# Designing a nanobody against probable steroid-binding protein 3

The target was probable steroid-binding protein 3 from Mesangiospermae, possibly a single domain of it.

Target sequence: MEFTAEQLSQYNGTDESKPIYVAIKGRVFDVTTGKSFYGSGGDYSMFAGKDASRALGKMSKNEEDVSPSLEGLTEKEINTLNDWETKFEAKYPVVGRVVS

Starting nanobody, numbered sequentially along the chain: DVQLQESGGGSVQAGGSLTLSCTASGLISLIGSFGWYRQAPGKERELIATIFRGGLTKYKDSVQGRFIITRDNTGDNTKSTVTLQMNRLKPEDTAVYYCNTVLFATGEQTWGQGTRVTVSS

In silico complex, binder last:
Amino acid sequence: MEFTAEQLSQYNGTDESKPIYVAIKGRVFDVTTGKSFYGSGGDYSMFAGKDASRALGKMSKNEEDVSPSLEGLTEKEINTLNDWETKFEAKYPVVGRVVS
Amino acid sequence: DVQLQESGGGSVQAGGSLTLSCTASGLISLIGSFGWYRQAPGKERELIATIFRGGLTKYKDSVQGRFIITRDNTGDNTKSTVTLQMNRLKPEDTAVYYCNTVLFATGEQTWGQGTRVTVSS
Repeated sequence: MEFTAEQLSQYNGTDESKPIYVAIKGRVFDVTTGKSFYGSGGDYSMFAGKDASRALGKMSKNEEDVSPSLEGLTEKEINTLNDWETKFEAKYPVVGRVVS
Repeated sequence: DVQLQESGGGSVQAGGSLTLSCTASGLISLIGSFGWYRQAPGKERELIATIFRGGLTKYKDSVQGRFIITRDNTGDNTKSTVTLQMNRLKPEDTAVYYCNTVLFATGEQTWGQGTRVTVSS
């Protein structure tokens, strides 16, 4: 399935009738089984309904880093992001892609 | 996939020192924090020291000033080692000590097998 950023934002854990999604490198993961982290009140709820690629590469909870942009990331940060993509792929189903 | 290997336990007289070591391998780039826990006979497992990815440390009051947690990321990207320097040991420090890691973002934990520390008077 294809998601705009606006459509993706509807899956941010604030509507209990909807799954929770997080995008990483444009791939949309269903993280509903991780709602203790990504749901309302969770320590990583800032990632829900968003592309978290930059934040995961930087290991950052700052809202300024919750974005798809990889501009200025170091090689180490890119490798970290790739490790996160692998970890999410092992744990959560992929349900689509983010489109412009 | 984080794997942990602990070492450094043993027996020591009160007032002595021991150093515990914990080496993590695997997806170590994703580790948000290391922790040392201990479990004394008949007691619940308790967190005594934490070191976060950014270098911040926290200690339980009963070990503050006596125990020092440090993290060493030297060498390659495949290993990370944390030590717990335990000074001025008391008989009440006798316990099994466990290394623990917590991943960033997922909160996933990995536990070591434990290493026994015995402090005799």

All structures and outcomes here are computed predictions, and none is a measurement.

## Trial 1: G107D/E108F

Changing two CDR3 residues, G107D/E108F, was strongly disfavored by the calculation. In the parent (the best design so far, here the starting one), Gly107 grazed target Phe37, and Glu108 formed a salt bridge with target Lys87. The variant could not be placed reliably on the target. Phenylalanine cannot form that bridge, and aspartate brings a charge close to an aromatic ring, so either change could have been costly.

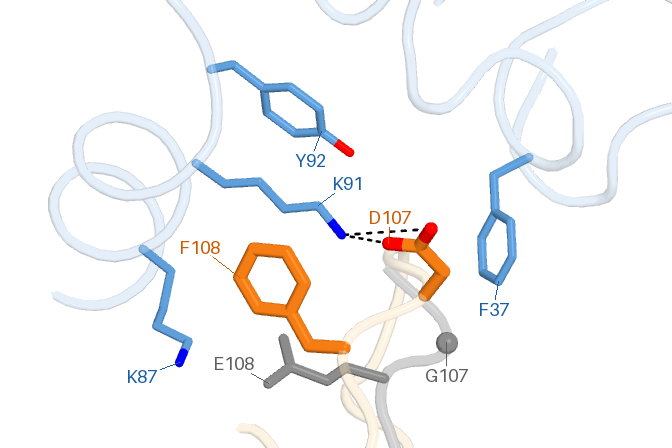
G107D/E108F near target Phe37, Lys87 and Lys91, with old side chains in gray, new ones in orange and target residues in blue. These views use one predicted model apiece and draw its polar contacts as dashes; the discussion ignores those that don't recur across predictions.

## Trial 2: L27K/L30I

With L27K/L30I in CDR1, predicted affinity decreased sharply. Both leucines had rested against a target helix, Leu27 on Asp83 and Leu30 on Asp83, Trp84 and Lys87. Lysine might in principle pair with Asp83, but no dependable binding mode emerged. Isoleucine is as hydrophobic as leucine yet branches nearer the backbone, which may have spoiled the fit.

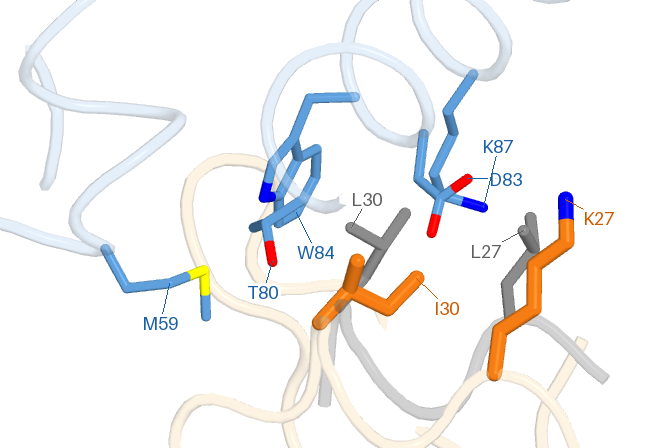
L27K/L30I beside target Asp83, Trp84 and Lys87.

## Trial 3: R53K/F104D

The R53K/F104D variant ranked far lower than the parent, and its position on the target became uncertain. Arg53 in CDR2 had lain against target Met59. Phe104 in CDR3 had occupied a pocket lined by target Tyr44, Phe47, Met59, Ser60, Lys61 and Trp84. Lysine preserves the charge at 53, so the likelier cause was a small, charged aspartate in a largely hydrophobic pocket, where shedding water is expensive.

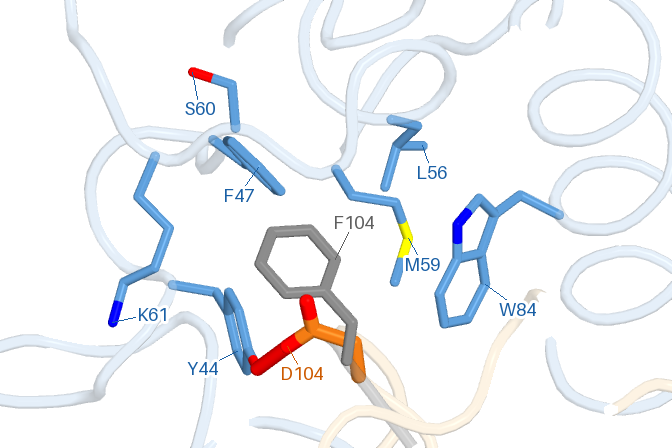
F104D among target Tyr44, Phe47, Met59 and Trp84.

## Trial 4: F104K/T106V

F104K/T106V was predicted to bind much worse, with no well-defined complex. Lysine offers a long hydrocarbon stem, but it ends in a charge and lacks the flat face that Phe104 had presented to the pocket. Nearby in CDR3, Thr106 had touched target Phe88. Valine is about the same size as threonine, and its own effect could not be read from this pair.

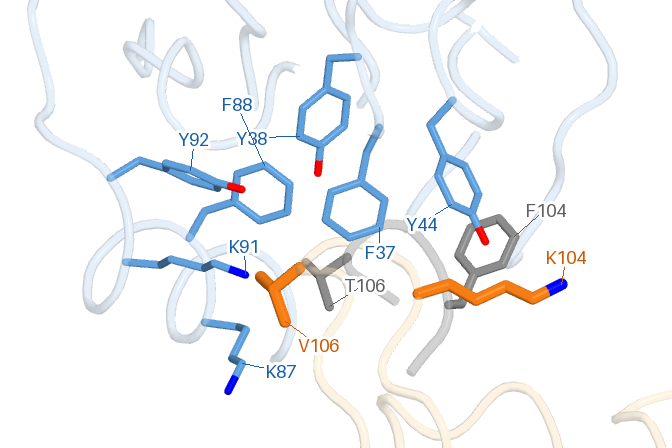
F104K/T106V laid onto the parent's pose, near target Tyr44, Phe88 and Lys91.

## Trial 5: R53I/A105M

After R53I/A105M, the modelled interaction got far weaker and the nanobody had no clear placement. The backbone of Ala105, in CDR3, had made hydrogen bonds to target Tyr38 and Tyr44, while the residue nestled against Tyr44 and Trp84. A longer side chain could push that backbone away from its partners. Isoleucine also replaced the arginine that had touched target Met59, so crowding at 105 was only one possible explanation.

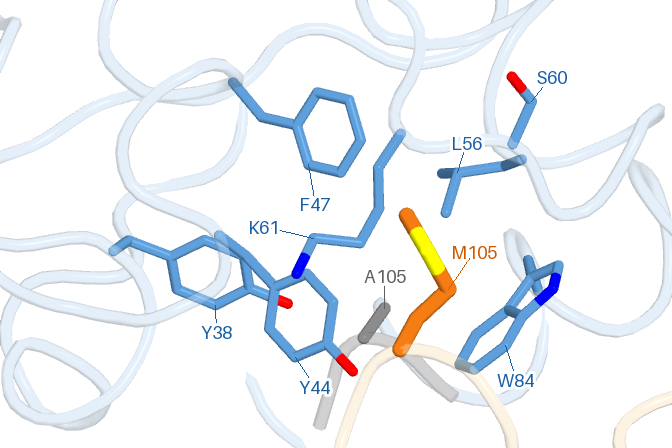
A105M near target Tyr38, Tyr44 and Trp84.

## Trial 6: F104L/E108D

The calculation heavily disfavored F104L/E108D and found no convincing arrangement of the two proteins. Both changes preserve chemical class. However, leucine would fill less of the pocket than Phe104 had, and aspartate, one carbon shorter than Glu108, might not reach target Lys87. Keeping hydrophobicity and charge was not enough, which suggested that shape or reach mattered too.

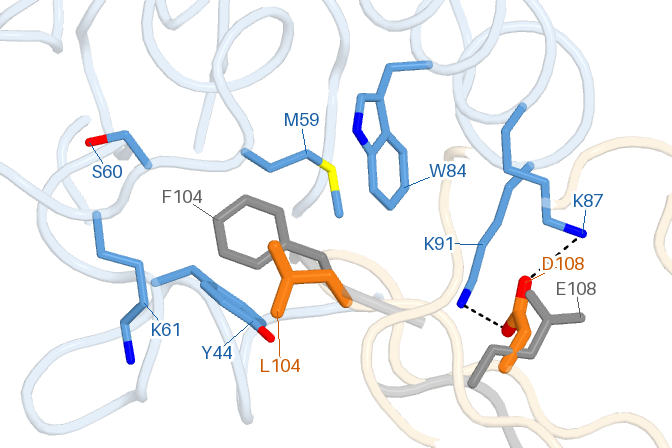
F104L/E108D with target Tyr44, Met59, Trp84 and Lys87.

## Trial 7: L27Y/L30T

L27Y/L30T ranked much lower. The parent's two leucines had covered part of the target helix around Asp83, whereas the variant's contacts could not be predicted with confidence. Threonine is smaller and more polar than Leu30 and would probably cover less of target Trp84. The bulky tyrosine at 27 may have added to the loss.

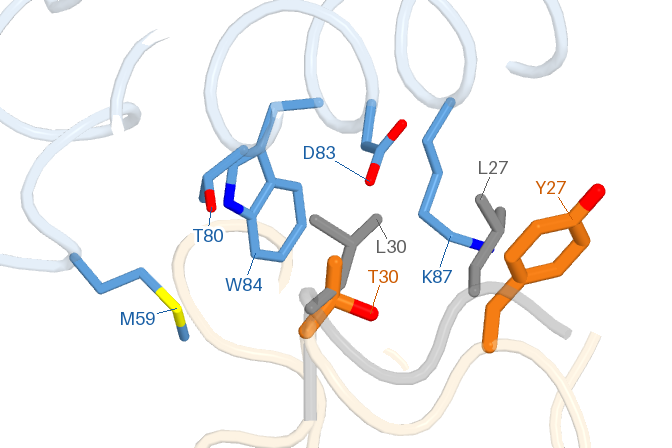
L27Y/L30T facing target Asp83, Trp84 and Lys87.

## Trial 8: R53P/A105T

Predicted affinity decreased steeply with R53P/A105T, and the binding mode was left unresolved. Proline removes the long side chain that had met target Met59 and restricts the CDR2 backbone. Threonine adds a branch where Ala105 had sat close to target Tyr44 and Trp84. As with methionine, a shortage of room at 105 was plausible, though position 53 had again changed alongside it.

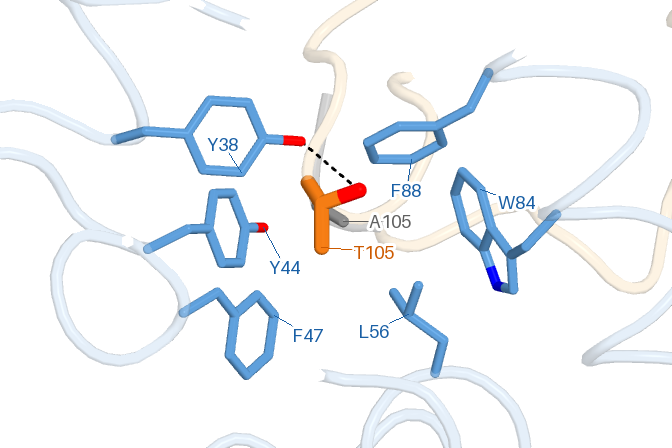
A105T surrounded by target Tyr38, Tyr44 and Trp84.

## Trial 9: L30F/L103F

Exchanging two leucines for phenylalanines, L30F/L103F, made the modelled interaction much weaker. Leu30 in CDR1 and Leu103 in CDR3 had both touched target Lys87, with Leu30 also meeting Asp83 and Trp84. The variant gave no trustworthy complex. Two rigid rings may have been too bulky for this stretch of helix.

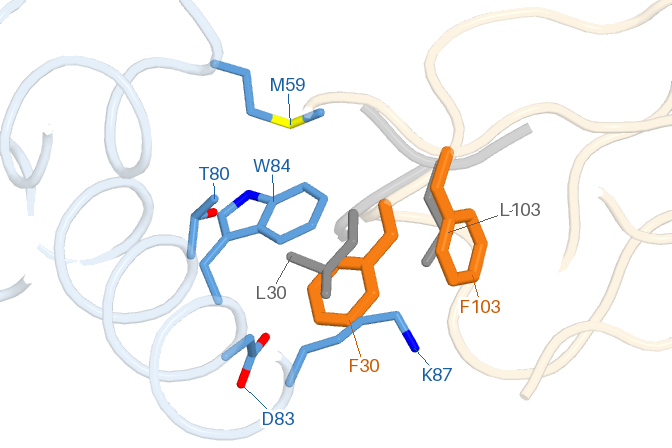
L30F/L103F near target Asp83, Trp84 and Lys87.

## Trial 10: R53Y/L56S

R53Y/L56S, both in CDR2, was strongly favored by the calculation and became the new parent. Tyr53 lay against target Met59, as Arg53 had. Binder position 56 made no persistent contact with the target as either leucine or serine.

Aromatic rings pair well with methionine, and removing arginine's positive charge could help near target Lys58. These inferences point toward Tyr53, but the contact partner stayed the same, and an indirect effect of Ser56 on the loop could not be excluded.

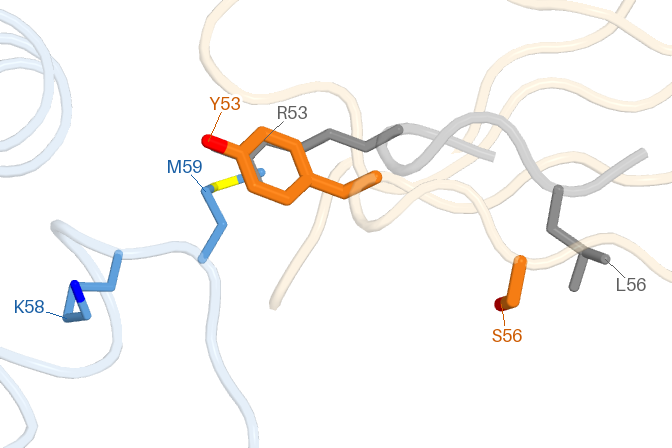
R53Y/L56S with target Lys58 and Met59.

## Trial 11: L30R/F104V

Against the new parent, L30R/F104V was predicted to bind far worse, and its placement was unreliable. In that parent, Phe104 also reached target Leu56, and valine would leave much of this pocket empty. Arginine at 30 would put a positive charge near target Lys87, where leucine had offered a nonpolar surface. Either could have undermined the interface.

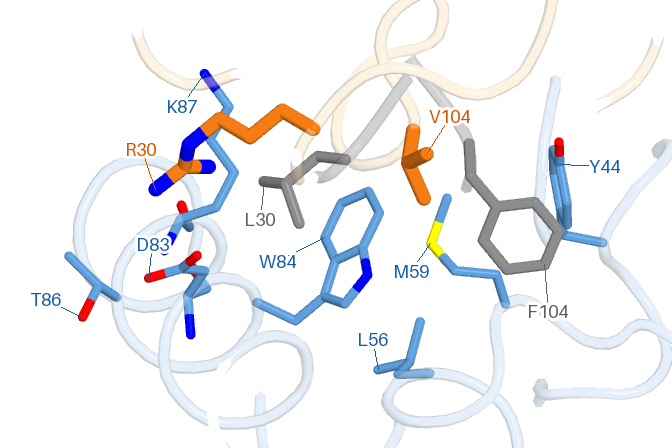
L30R/F104V laid onto the parent's pose, near target Tyr44, Met59, Trp84 and Lys87.

## Trial 12: Y53S/G107Y

Y53S/G107Y ranked far below the parent. Ser53 lost the contact that Tyr53 had made with target Met59. Where Gly107 had only brushed target Phe37, Tyr107 lay against Phe37, Asp43 and Tyr44 and formed a hydrogen bond to Asp43. New contacts therefore did not guarantee a better prediction. Uncovering Met59 may have outweighed them, or giving up glycine may have strained CDR3.

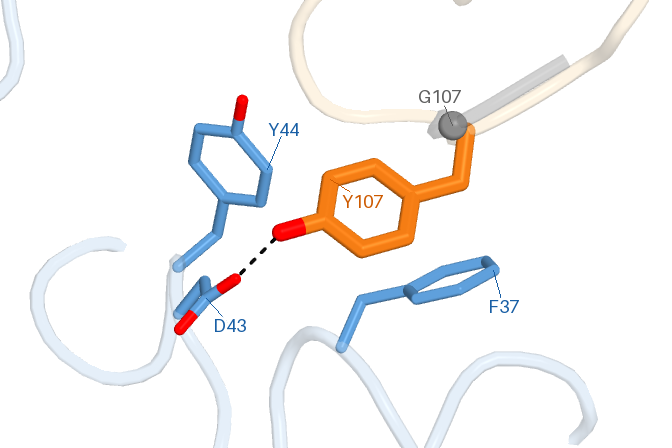
G107Y beside target Phe37, Asp43 and Tyr44.

## Trial 13: F104Y/G107A

With F104Y/G107A, predicted affinity decreased greatly. Tyr104 stayed in the pocket, kept nearly all of phenylalanine's contacts and formed a hydrogen bond to the backbone of target Ser60. Ala107 made fuller contact with target Phe37 than glycine had. These contacts did not explain the loss. Burying a hydroxyl can cost more than its hydrogen bond repays, and the loop may need glycine's flexibility, but neither idea was tested alone.

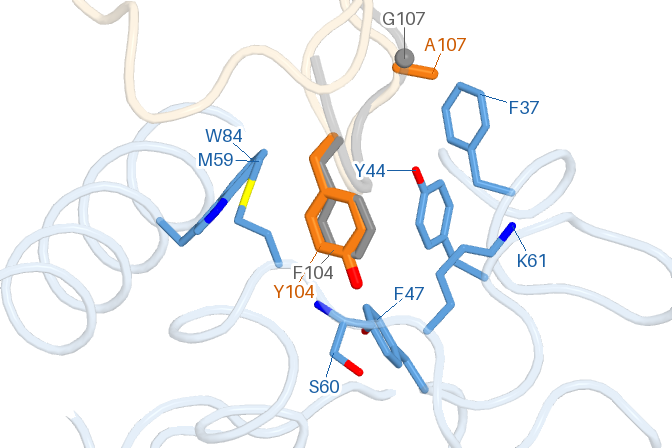
F104Y/G107A with target Phe37, Tyr44, Ser60 and Trp84.

## Trial 14: S29Y/A105L

The modelled interaction got far weaker with S29Y/A105L, leaving no credible binding geometry. Ser29 in CDR1 had formed a hydrogen bond to target Asp83, which tyrosine's much more distant hydroxyl would struggle to reproduce. Leucine enlarged Ala105, which had sat against target Trp84 with its backbone bonded to Tyr38 and Tyr44. Its bulk may have disturbed those bonds, as suspected for methionine and threonine.

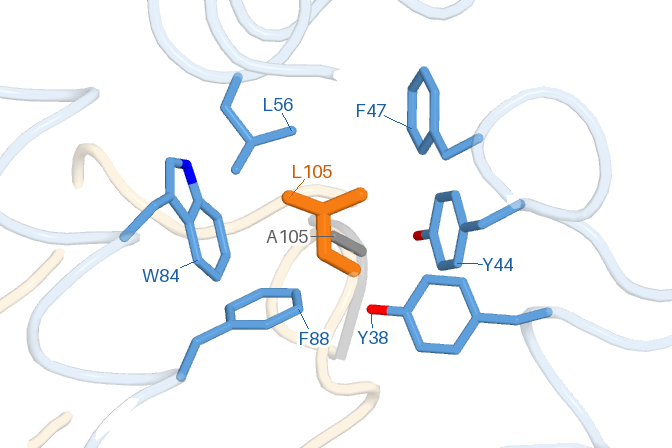
A105L near target Tyr38, Tyr44 and Trp84.

## Trial 15: G32L/T106V

G32L/T106V was predicted to bind better and was carried forward as the parent. Thr106 had touched target Phe88, while Val106 reached Trp84, Phe88 and Lys91. In CDR1, Gly32 had skimmed target Met59, and Leu32 made similarly light contact with Met59 and Tyr44. Binder Leu27 also regained its contact with target Asp83.

Replacing threonine's hydroxyl with a methyl group plausibly suited the aromatic surroundings, although Leu32 may have shared the credit. Valine's presence here suggested that the loss in trial 4 came mainly from F104K.

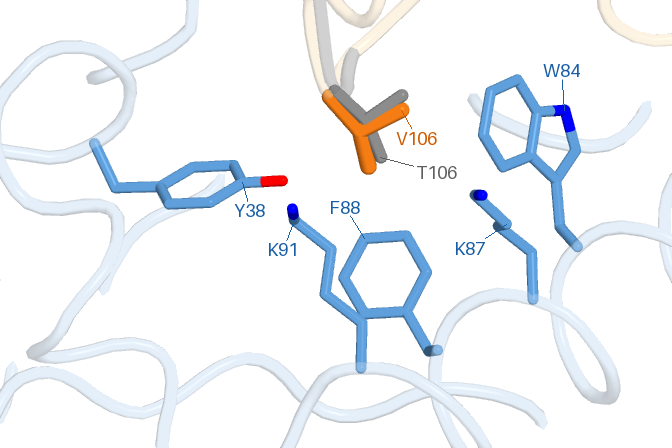
T106V against target Trp84, Phe88 and Lys91.

## Trial 16: I31L/Y53L

I31L/Y53L was strongly disfavored relative to this parent. Position 31 in CDR1 only grazed target Met59 before and after, and Leu53 still rested on Met59, so the contacts gave no clear reason. A broad tyrosine ring may cover the methionine better than leucine does. Alternatively, the altered branching at 31 may have reshaped CDR1.

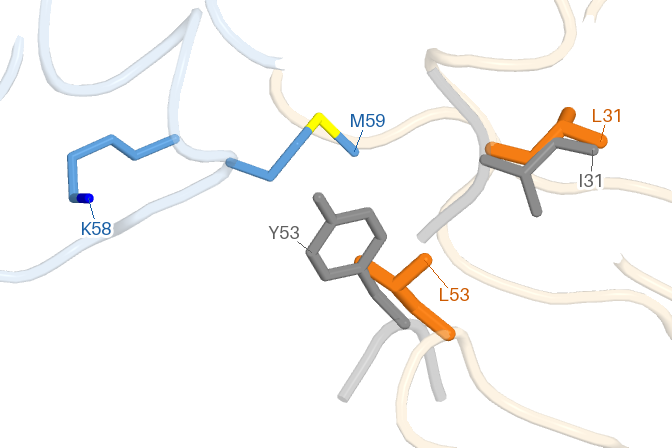
I31L/Y53L near target Lys58 and Met59.

## Trial 17: L30F/L32M

The CDR1 pair L30F/L32M ranked much lower and could not be positioned with any certainty. Leu32 had been only marginally in touch with target Tyr44 and Met59, whereas Leu30 had sat firmly against Asp83, Trp84 and Lys87. Phenylalanine at 30 had also appeared in the large loss of trial 9, with a different partner, making it the stronger suspect.

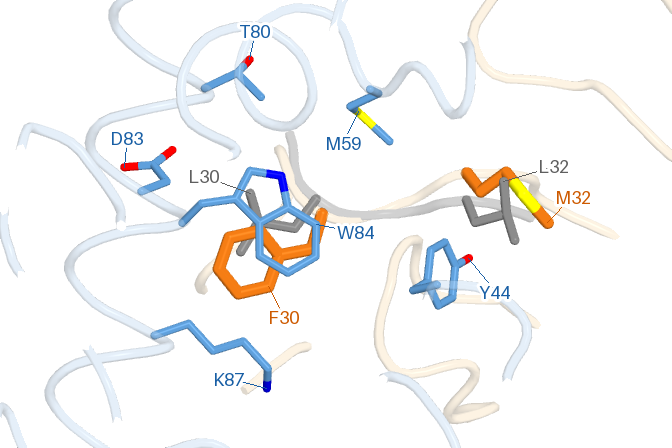
L30F/L32M with target Tyr44, Met59, Asp83, Trp84 and Lys87.

## Trial 18: L30S/V106T

L30S/V106T brought a large decrease in predicted affinity, and the complex was no longer well defined. Both changes put a hydroxyl in place of a nonpolar group that had touched target Trp84. Earlier parents had kept their binding mode with Thr106, so the loss of Leu30 probably mattered more. Substitutes at 30 had now been smaller, larger, differently branched and charged, a pattern consistent with a close fit for leucine.

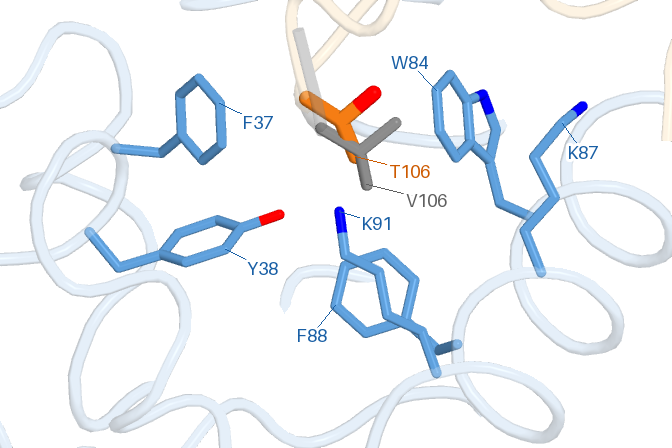
V106T near target Trp84, Phe88 and Lys91.

## Trial 19: F104V/G107I

F104V/G107I was predicted to bind much worse, with no reliable placement on the target. Valine again removed the ring that had filled the pocket around target Tyr44, Phe47 and Trp84. Isoleucine put a stiff, branched residue where Gly107 had passed lightly by target Phe37. Both changes echoed earlier losses, and their effects could not be separated.

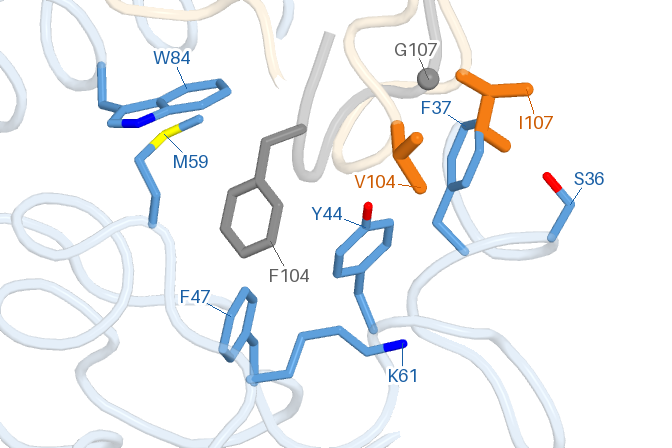
F104V/G107I laid onto the parent's pose, near target Phe37, Tyr44, Phe47 and Trp84.

## The best design

The best design was that of trial 15, carrying G32L/R53Y/L56S/T106V. It ranked far higher than the starting nanobody, and its interface was predicted with confidence.

Final sequence: DVQLQESGGGSVQAGGSLTLSCTASGLISLILSFGWYRQAPGKERELIATIFYGGSTKYKDSVQGRFIITRDNTGDNTKSTVTLQMNRLKPEDTAVYYCNTVLFAVGEQTWGQGTRVTVSS

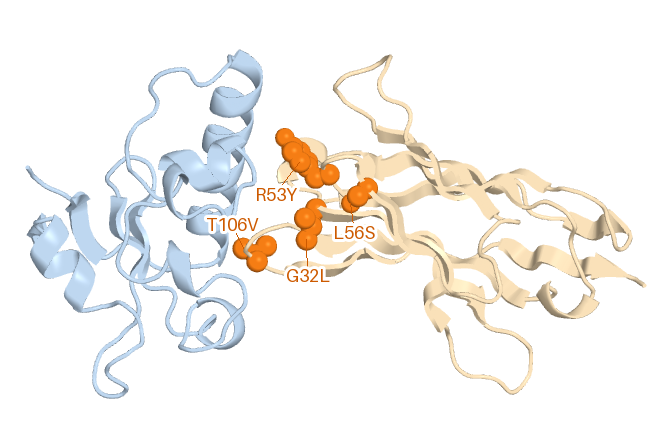
The whole final complex, with the target in pale blue, the binder in pale orange and side chains that differ from the start as orange spheres.

## What the target wants from a binder

Because changes came in pairs, the preferences at single positions are inferences. The predictions favor a CDR3 anchored by Phe104 in the pocket formed by target Tyr44, Phe47, Leu56, Met59, Ser60, Lys61 and Trp84. They favor a small Ala105, with its backbone bonded to target Tyr38 and Tyr44, then a compact, nonpolar Val106 against target Trp84, Phe88 and Lys91, and glycine at 107.

Along the target helix that runs through Asp83 and Lys87, the favored design has Leu27 and Leu30 for nonpolar contact and Ser29 for a hydrogen bond to Asp83. Acidic binder residues complement the target's lysines, with Glu108 bridging to Lys87 and Lys91 and framework Asp1 to Lys87. Over target Met59, the predictions favor the aromatic Tyr53, which came with Ser56 and was later joined by Leu32.

The predictions argue against replacing binder Phe104 or Leu30, even with close relatives, against enlarging Ala105 or Gly107, and against giving up the ring at 53 or the reach and charge of Glu108.